Shaping a nanobody against the SH3 domain of an Rv0428c-like protein

The binder covers a surface made mostly of beta strands, where small hydrophobic side chains lie beside an arginine and an aspartate, with loops at the edges. It belongs to the target, a histone acetyltransferase Rv0428c-like SH3 domain-containing protein. All structures and outcomes here are computed predictions, not laboratory measurements.

Target sequence: MPPRQFLLTAEPGIRVVVRYRIDDGLTDALGYLLDTSDNSCTVRTRTSDVEIPLAMVIAAKEVPPPPPRRQSVRHAGGSLPPA

Starting nanobody: QLQLQESGPGLVKPSETLSLTCTVSGGSISSGAAYWGWIRQPPGKGLEWIGDILYGEITFYNPSLENRVTISVDTSKNQFSLKLSSVTAADTAVYYCARSDIGDVIIHRGRVRGQGTLVTVSS

Predicted starting complex, target first:
Amino acid sequence: MPPRQFLLTAEPGIRVVVRYRIDDGLTDALGYLLDTSDNSCTVRTRTSDVEIPLAMVIAAKEVPPPPPRRQSVRHAGGSLPPA
Amino acid sequence: QLQLQESGPGLVKPSETLSLTCTVSGGSISSGAAYWGWIRQPPGKGLEWIGDILYGEITFYNPSLENRVTISVDTSKNQFSLKLSSVTAADTAVYYCARSDIGDVIIHRGRVRGQGTLVTVSS
């Protein structure tokens, strides 16, 4: 699905990564999709709310909670993913 | 120190698949939330982001290459790989593997990169 269509139709509150162009590079925002308007979306990251112009978005996907982060998950019970 | 090293054939025939592996040392590809990815620089041109992978399974690809790119991870070998299918002379470039962090403004060039490896597409 094209990233603009995904962001315009996604339910607010899902966890997303939005990858977008800036003047001299690429960056992203990983967090909760707060809203999408005709021209922008807002993602609440761990540190801030990021407003992203839809024209600059090159990729967007819903993401699940992170997998366990250790060398191994051999322990039963495993770690919960961080936010 | 985290180090990344590209490996793979330096010469690929047109229409075939370019295949590269990045070996990571001094750190684990599964130890944290990071992007592990590939970037290339055609001769005389700027860097072009190819794609990356998050959590070993969530892939992000440059839309211009999306139909031809696969990135995957082998955590047991601490490696990740690039396959770029149906190559042409336009795919001749220096290929870099890279790590970037979530929220980096430098995903297009990586926070930590390998030395780069030249891949030439030629008959």

Numbering is sequential along each chain and follows no antibody scheme. At the start, binder Tyr35, Trp49 and Phe60 surround target Arg19, which forms a salt bridge with binder Asp52. The CDR3 backbone hydrogen-bonds to target Leu26, Thr27 and Asp28. Every replacement is made in the parent, meaning the best nanobody so far.

The first variant has phenylalanine in place of Leu54, threonine in place of Asp104, and leucine in place of both Val105 and Ile106. Predicted affinity falls. Phe54 packs against target Val17, Leu30 and Val63, and the leucines also add contacts, so the contacts leave the decline unexplained.

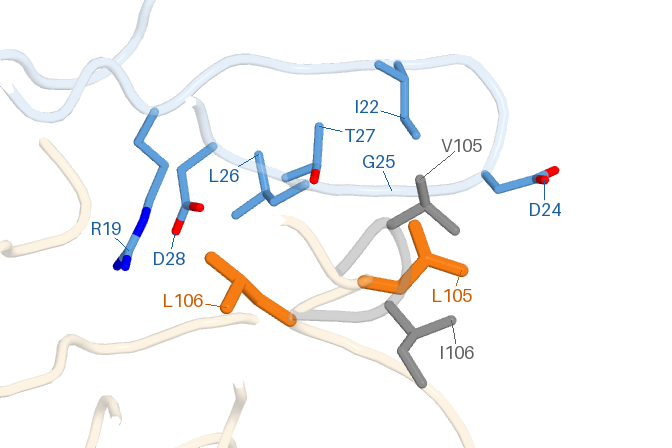
Leucines in place of Val105 and Ile106 near target Arg19, Ile22 and Leu26, with old side chains gray, new ones orange and target residues blue. Each close-up shows one of several predicted models, with close polar atoms joined by dashes; the text follows the consensus of the predictions, so the two can differ.

Aspartate in place of Ala33, with histidine in place of Leu54, is computed to be strongly unfavorable. Position 33 stays off the target, while position 54 loses its light touch on target Val17 and Leu30. Polar histidine may suit that hydrophobic patch poorly.

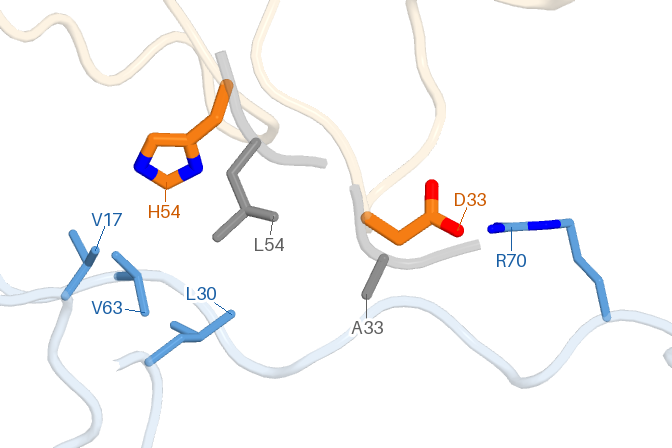
Histidine in place of Leu54 and aspartate in place of Ala33, with target Val17, Leu30 and Val63.

Next come phenylalanine in place of Ser30, leucine in place of Phe60, asparagine in place of Gly103 and tryptophan in place of Asp104. Predicted affinity rises, and this becomes the parent. Leu60 keeps the contacts with target Val17, Arg19 and Lys61, while binder Tyr35, Leu54 and Thr59 each add an interaction. The smaller leucine may let its neighbors settle closer, but no single replacement can be credited.

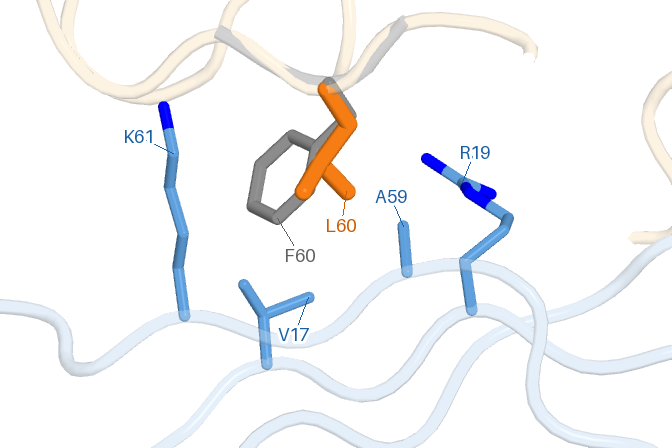
Leucine in place of Phe60, with target Val17, Arg19, Ala59 and Lys61.

Phenylalanine in place of Tyr35, with glycine in place of Asn103, is predicted to be helpful, and both are kept. The ring gives up its hydrogen bond to target Asp28 but now lies against Arg19 as well as Val17 and Asp28. Glycine restores a backbone hydrogen bond to target Thr27. Either could account for the gain.

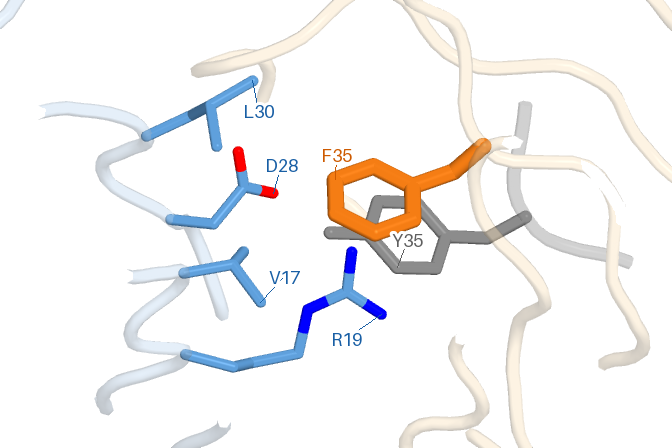
Phenylalanine in place of Tyr35, with target Val17, Arg19 and Asp28.

With glutamine in place of Phe35 and arginine in place of Glu57, predicted affinity is lower. Arg57 only grazes target Pro64. Gln35 hydrogen-bonds to target Arg19, which probably fails to repay the lost ring packing.

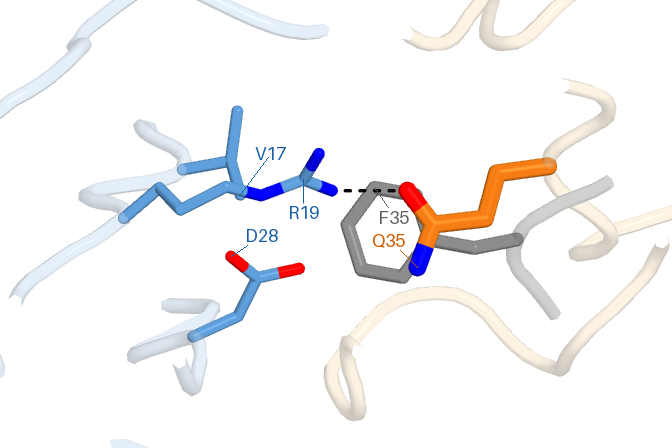
Glutamine in place of Phe35, with target Val17, Arg19 and Asp28.

Leucine in place of Phe30, with lysine in place of Tyr61, is predicted to be harmless but no gain, so the parent stands. Both sites are peripheral: position 30 makes no lasting contact, and either residue at 61 just brushes target Ala59.

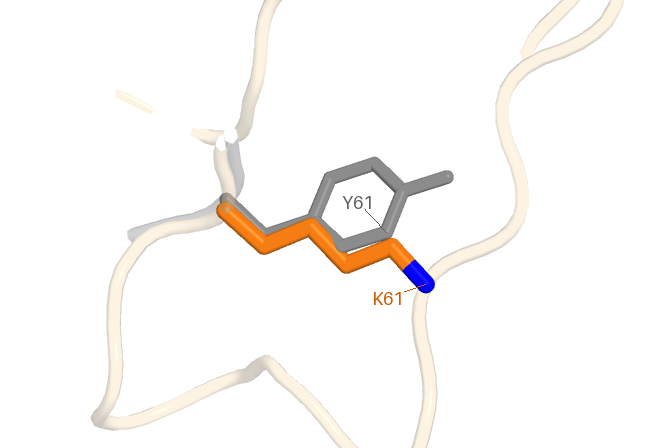
Lysine in place of Tyr61, with no target residue close enough to draw.

Another variant puts tyrosine in place of Ser28, threonine in place of Ser31, and valine in place of both Thr59 and Leu60. Predicted affinity falls sharply. The CDR1 sites are off the interface. Val59 keeps only the backbone hydrogen bond to target Lys61, and Val60 seems too short to fill leucine's space among target Val17, Arg19, Ala59 and Lys61.

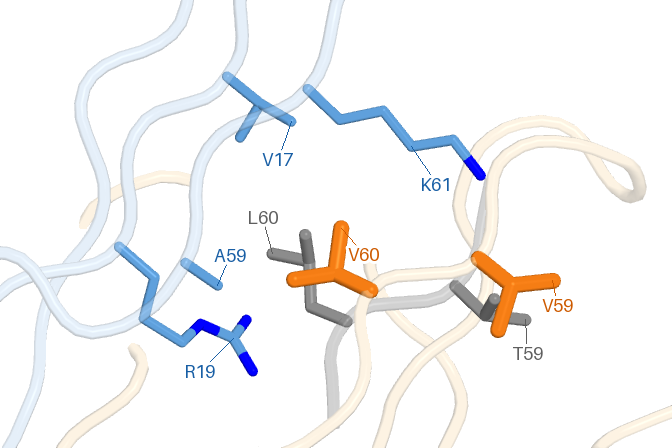
Valines in place of Thr59 and Leu60, with target Val17, Arg19, Ala59 and Lys61.

Lysine in place of Tyr61 and threonine in place of Ile107 leave predicted affinity about the same, and neither is kept. In this parent, Ile107 rests only on target Gly25, so threonine's looser contact there may cost little.

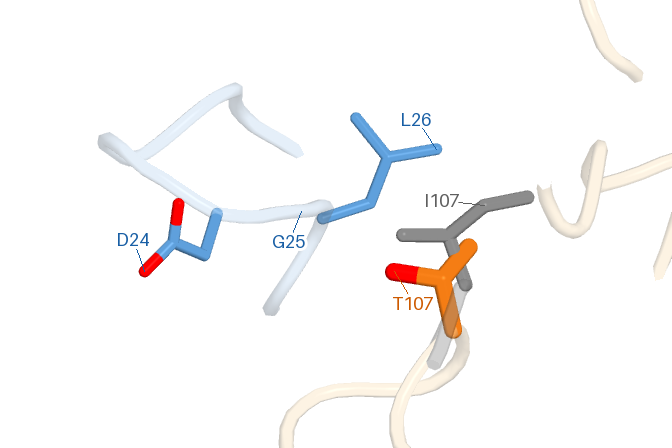
Threonine in place of Ile107, with target Asp24, Gly25 and Leu26.

Aspartate in place of Phe35, valine in place of Glu57, leucine in place of Val105 and asparagine in place of His108 are together predicted to be very harmful. Asp35 loses the ring's packing and brings a negative charge beside target Asp28. That likely outweighs the new hydrogen bond from Asn108 to the backbone of target Asp24.

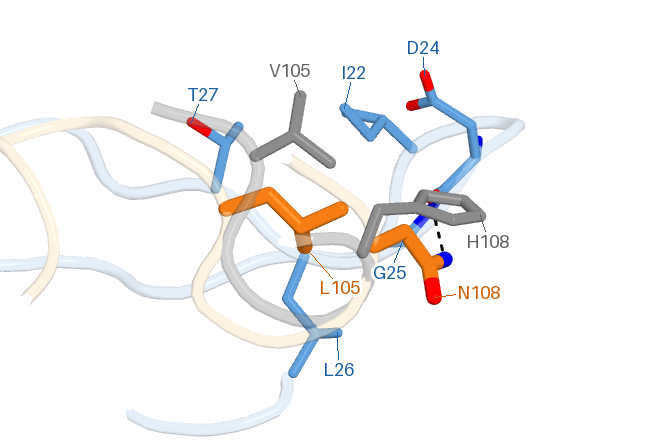
Leucine in place of Val105 and asparagine in place of His108, with target Asp24, Leu26 and Thr27.

Predicted affinity is far lower with tyrosine in place of both Phe30 and Ile102, valine in place of Leu54 and glutamine in place of Thr59. The variant cannot be placed reliably on the target, so its contacts offer no explanation. Ile102 lies against target Leu30 in the parent, and tyrosine may be too bulky there.

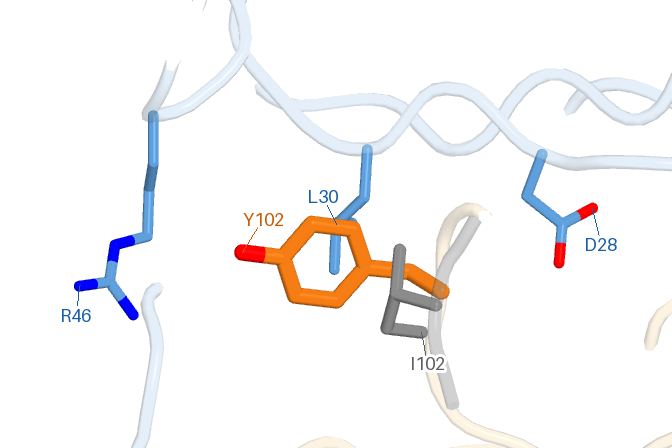
Tyrosine in place of Ile102, with target Asp28, Leu30 and Arg46.

Aspartate in place of Trp104, with threonine in place of Val105, is computed to be favorable and gives a new parent. Either residue at 104 holds target Thr27 through the backbone, so tryptophan's bulk appears unnecessary. Thr105 settles against target Ile22, which valine only skims in the previous parent.

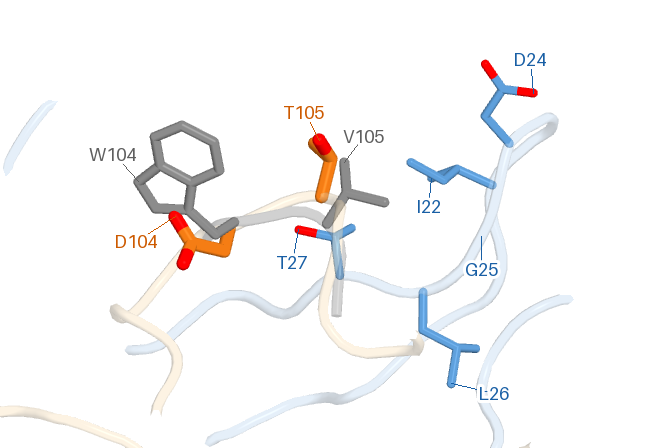
Aspartate in place of Trp104 and threonine in place of Val105, with target Ile22 and Thr27.

Serine in place of binder Ile58, with alanine in place of Ile102, lowers predicted affinity. Ala102 still meets target Leu30, but Ser58 gives up packing on target Lys61 and Val63. Both smaller side chains presumably bury less hydrophobic surface.

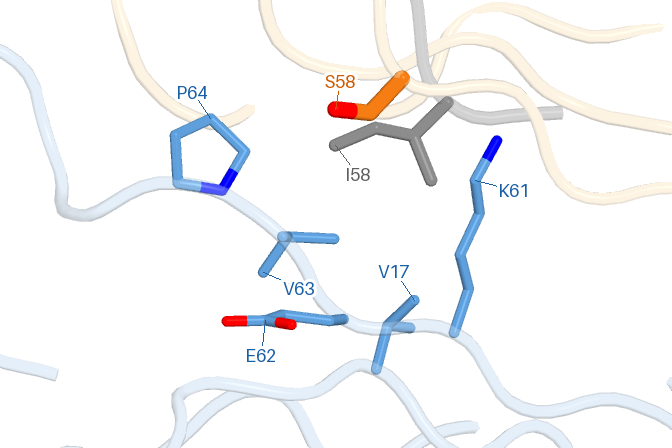
Serine in place of binder Ile58, with target Lys61, Val63 and Pro64.

Alanine in place of Ile102, now with serine in place of Thr105, is computed to be unfavorable. Serine lacks threonine's methyl group and loosens the contact with target Ile22. Alanine may share the blame, although it again reaches target Leu30.

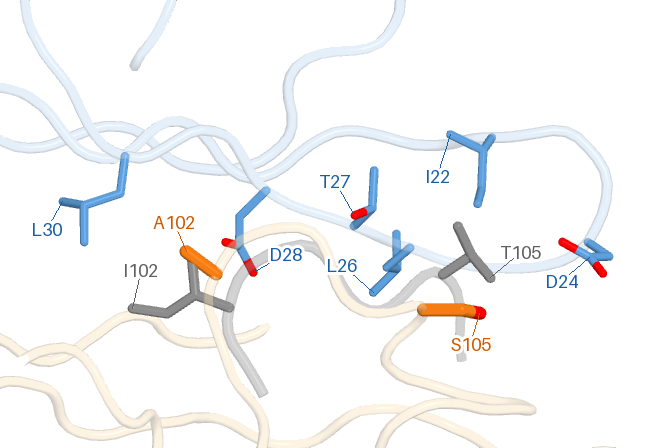
Serine in place of Thr105 and alanine in place of Ile102, with target Ile22 and Leu30.

With valine in place of Phe35 and proline in place of Gly103, predicted affinity falls steeply. Valine scarcely reaches target Arg19 and Asp28. Proline has no amide hydrogen to donate and restricts the loop, and this position's backbone bonds to target Thr27 and Asp28 disappear.

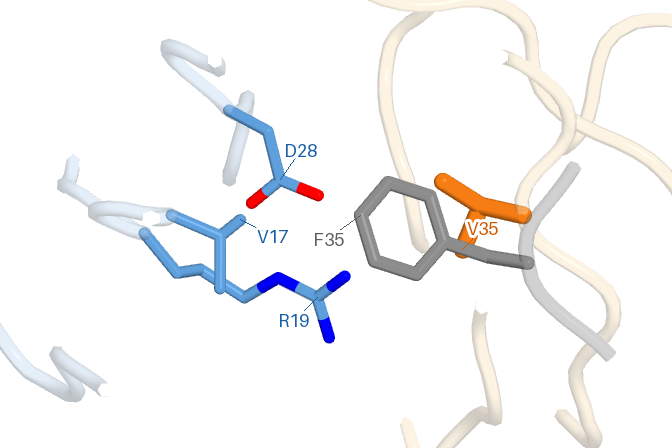
Valine in place of Phe35, with target Val17, Arg19 and Asp28.

Serine in place of binder Ile58, phenylalanine in place of Leu60, alanine in place of Ile102 and leucine in place of Arg109 are computed to be strongly unfavorable. Ser58 again loses packing, and Phe60 lacks leucine's contacts with target Arg19 and Ala59. The loss exceeds that of Ser58 and Ala102 alone and position 109 is off the interface, which suggests that leucine fits better at 60.

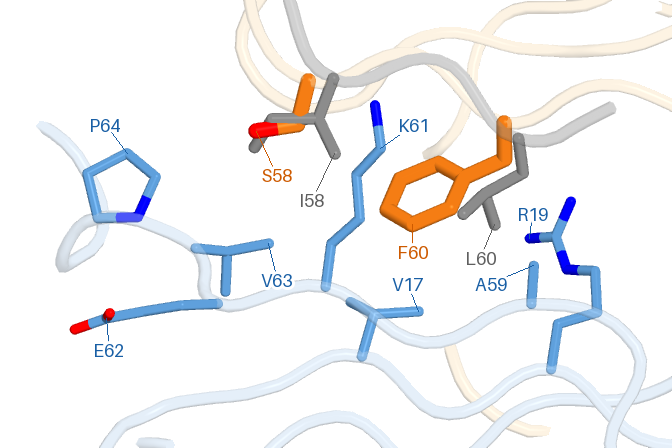
Phenylalanine in place of Leu60 and serine in place of binder Ile58, with target Val17, Arg19, Lys61 and Val63.

Histidine in place of Gly103, with serine in place of His108, is predicted to be very harmful. His103 gains contacts with target Ala29, Leu30 and Thr45, and Ser108 bonds to the backbone of target Leu26. Yet position 103 loses its backbone bond to target Thr27, perhaps because a side chain strains the loop.

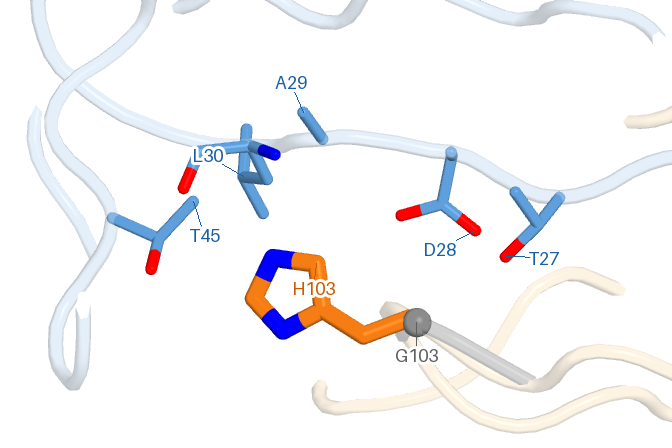
Histidine in place of Gly103, with target Thr27, Asp28, Leu30 and Thr45.

With tyrosine in place of Phe35 and asparagine in place of Gly103, predicted affinity is lower, mirroring the earlier opposite exchange. Tyr35 trades packing on target Arg19 for a hydrogen bond to target Asp28. Asn103 keeps both backbone bonds this time, so their loss cannot be the cause.

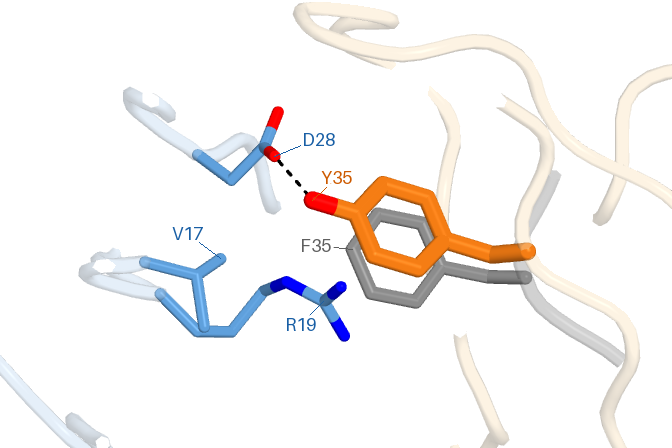
Tyrosine in place of Phe35, with target Val17, Arg19 and Asp28.

Arginine in place of binder Ile58, aspartate in place of Leu60, serine in place of Gly103 and methionine in place of Ile107 make predicted affinity much lower. No dependable complex emerges. Plausibly, charges at 58 and 60 are costly where the parent covers target Val63 and Val17 with hydrophobic side chains.

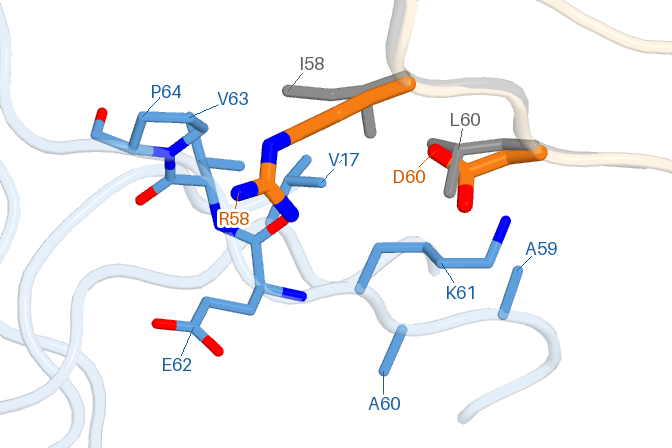
Arginine in place of binder Ile58 and aspartate in place of Leu60, laid onto the parent's pose, with target Val17, Lys61 and Val63.

The best design has phenylalanine in place of both Ser30 and Tyr35, leucine in place of Phe60 and threonine in place of Val105. Its predicted affinity is far higher than at the start, and its interface is modelled with confidence.

Final sequence: QLQLQESGPGLVKPSETLSLTCTVSGGSIFSGAAFWGWIRQPPGKGLEWIGDILYGEITLYNPSLENRVTISVDTSKNQFSLKLSSVTAADTAVYYCARSDIGDTIIHRGRVRGQGTLVTVSS

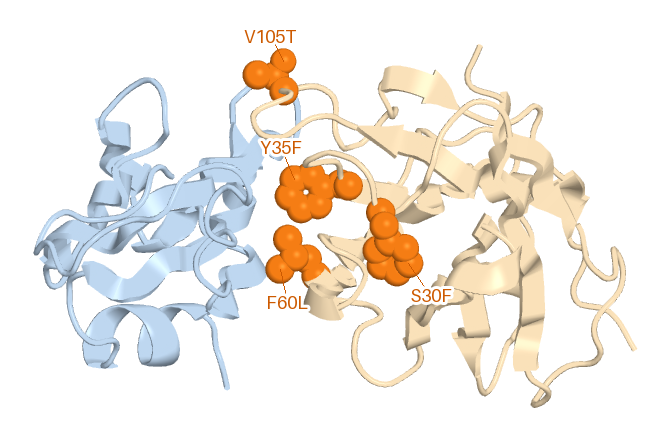
The whole final complex, with the target pale blue, the binder pale orange and side chains that differ from the start as orange spheres.

The predictions favor a binder that covers target Val17 and Arg19 with phenylalanine at 35 and leucine at 60. Binder Trp49 and Asp52, never varied, complete the arginine's surroundings with packing and a salt bridge. On the flanks, the predictions favor isoleucine at binder 58 against target Val63, isoleucine at 102 against target Leu30, and threonine at 105 against target Ile22. Glycine is preferred at binder 103, where CDR3 holds target Thr27 and Asp28 through its backbone. Binder positions 30 and 61 appear tolerant.

Because replacements come in groups, these preferences are inferences. They argue against small or charged residues at binder 35, 58 and 60, especially a negative charge beside target Asp28, and against giving up Gly103, even for a side chain that adds contacts.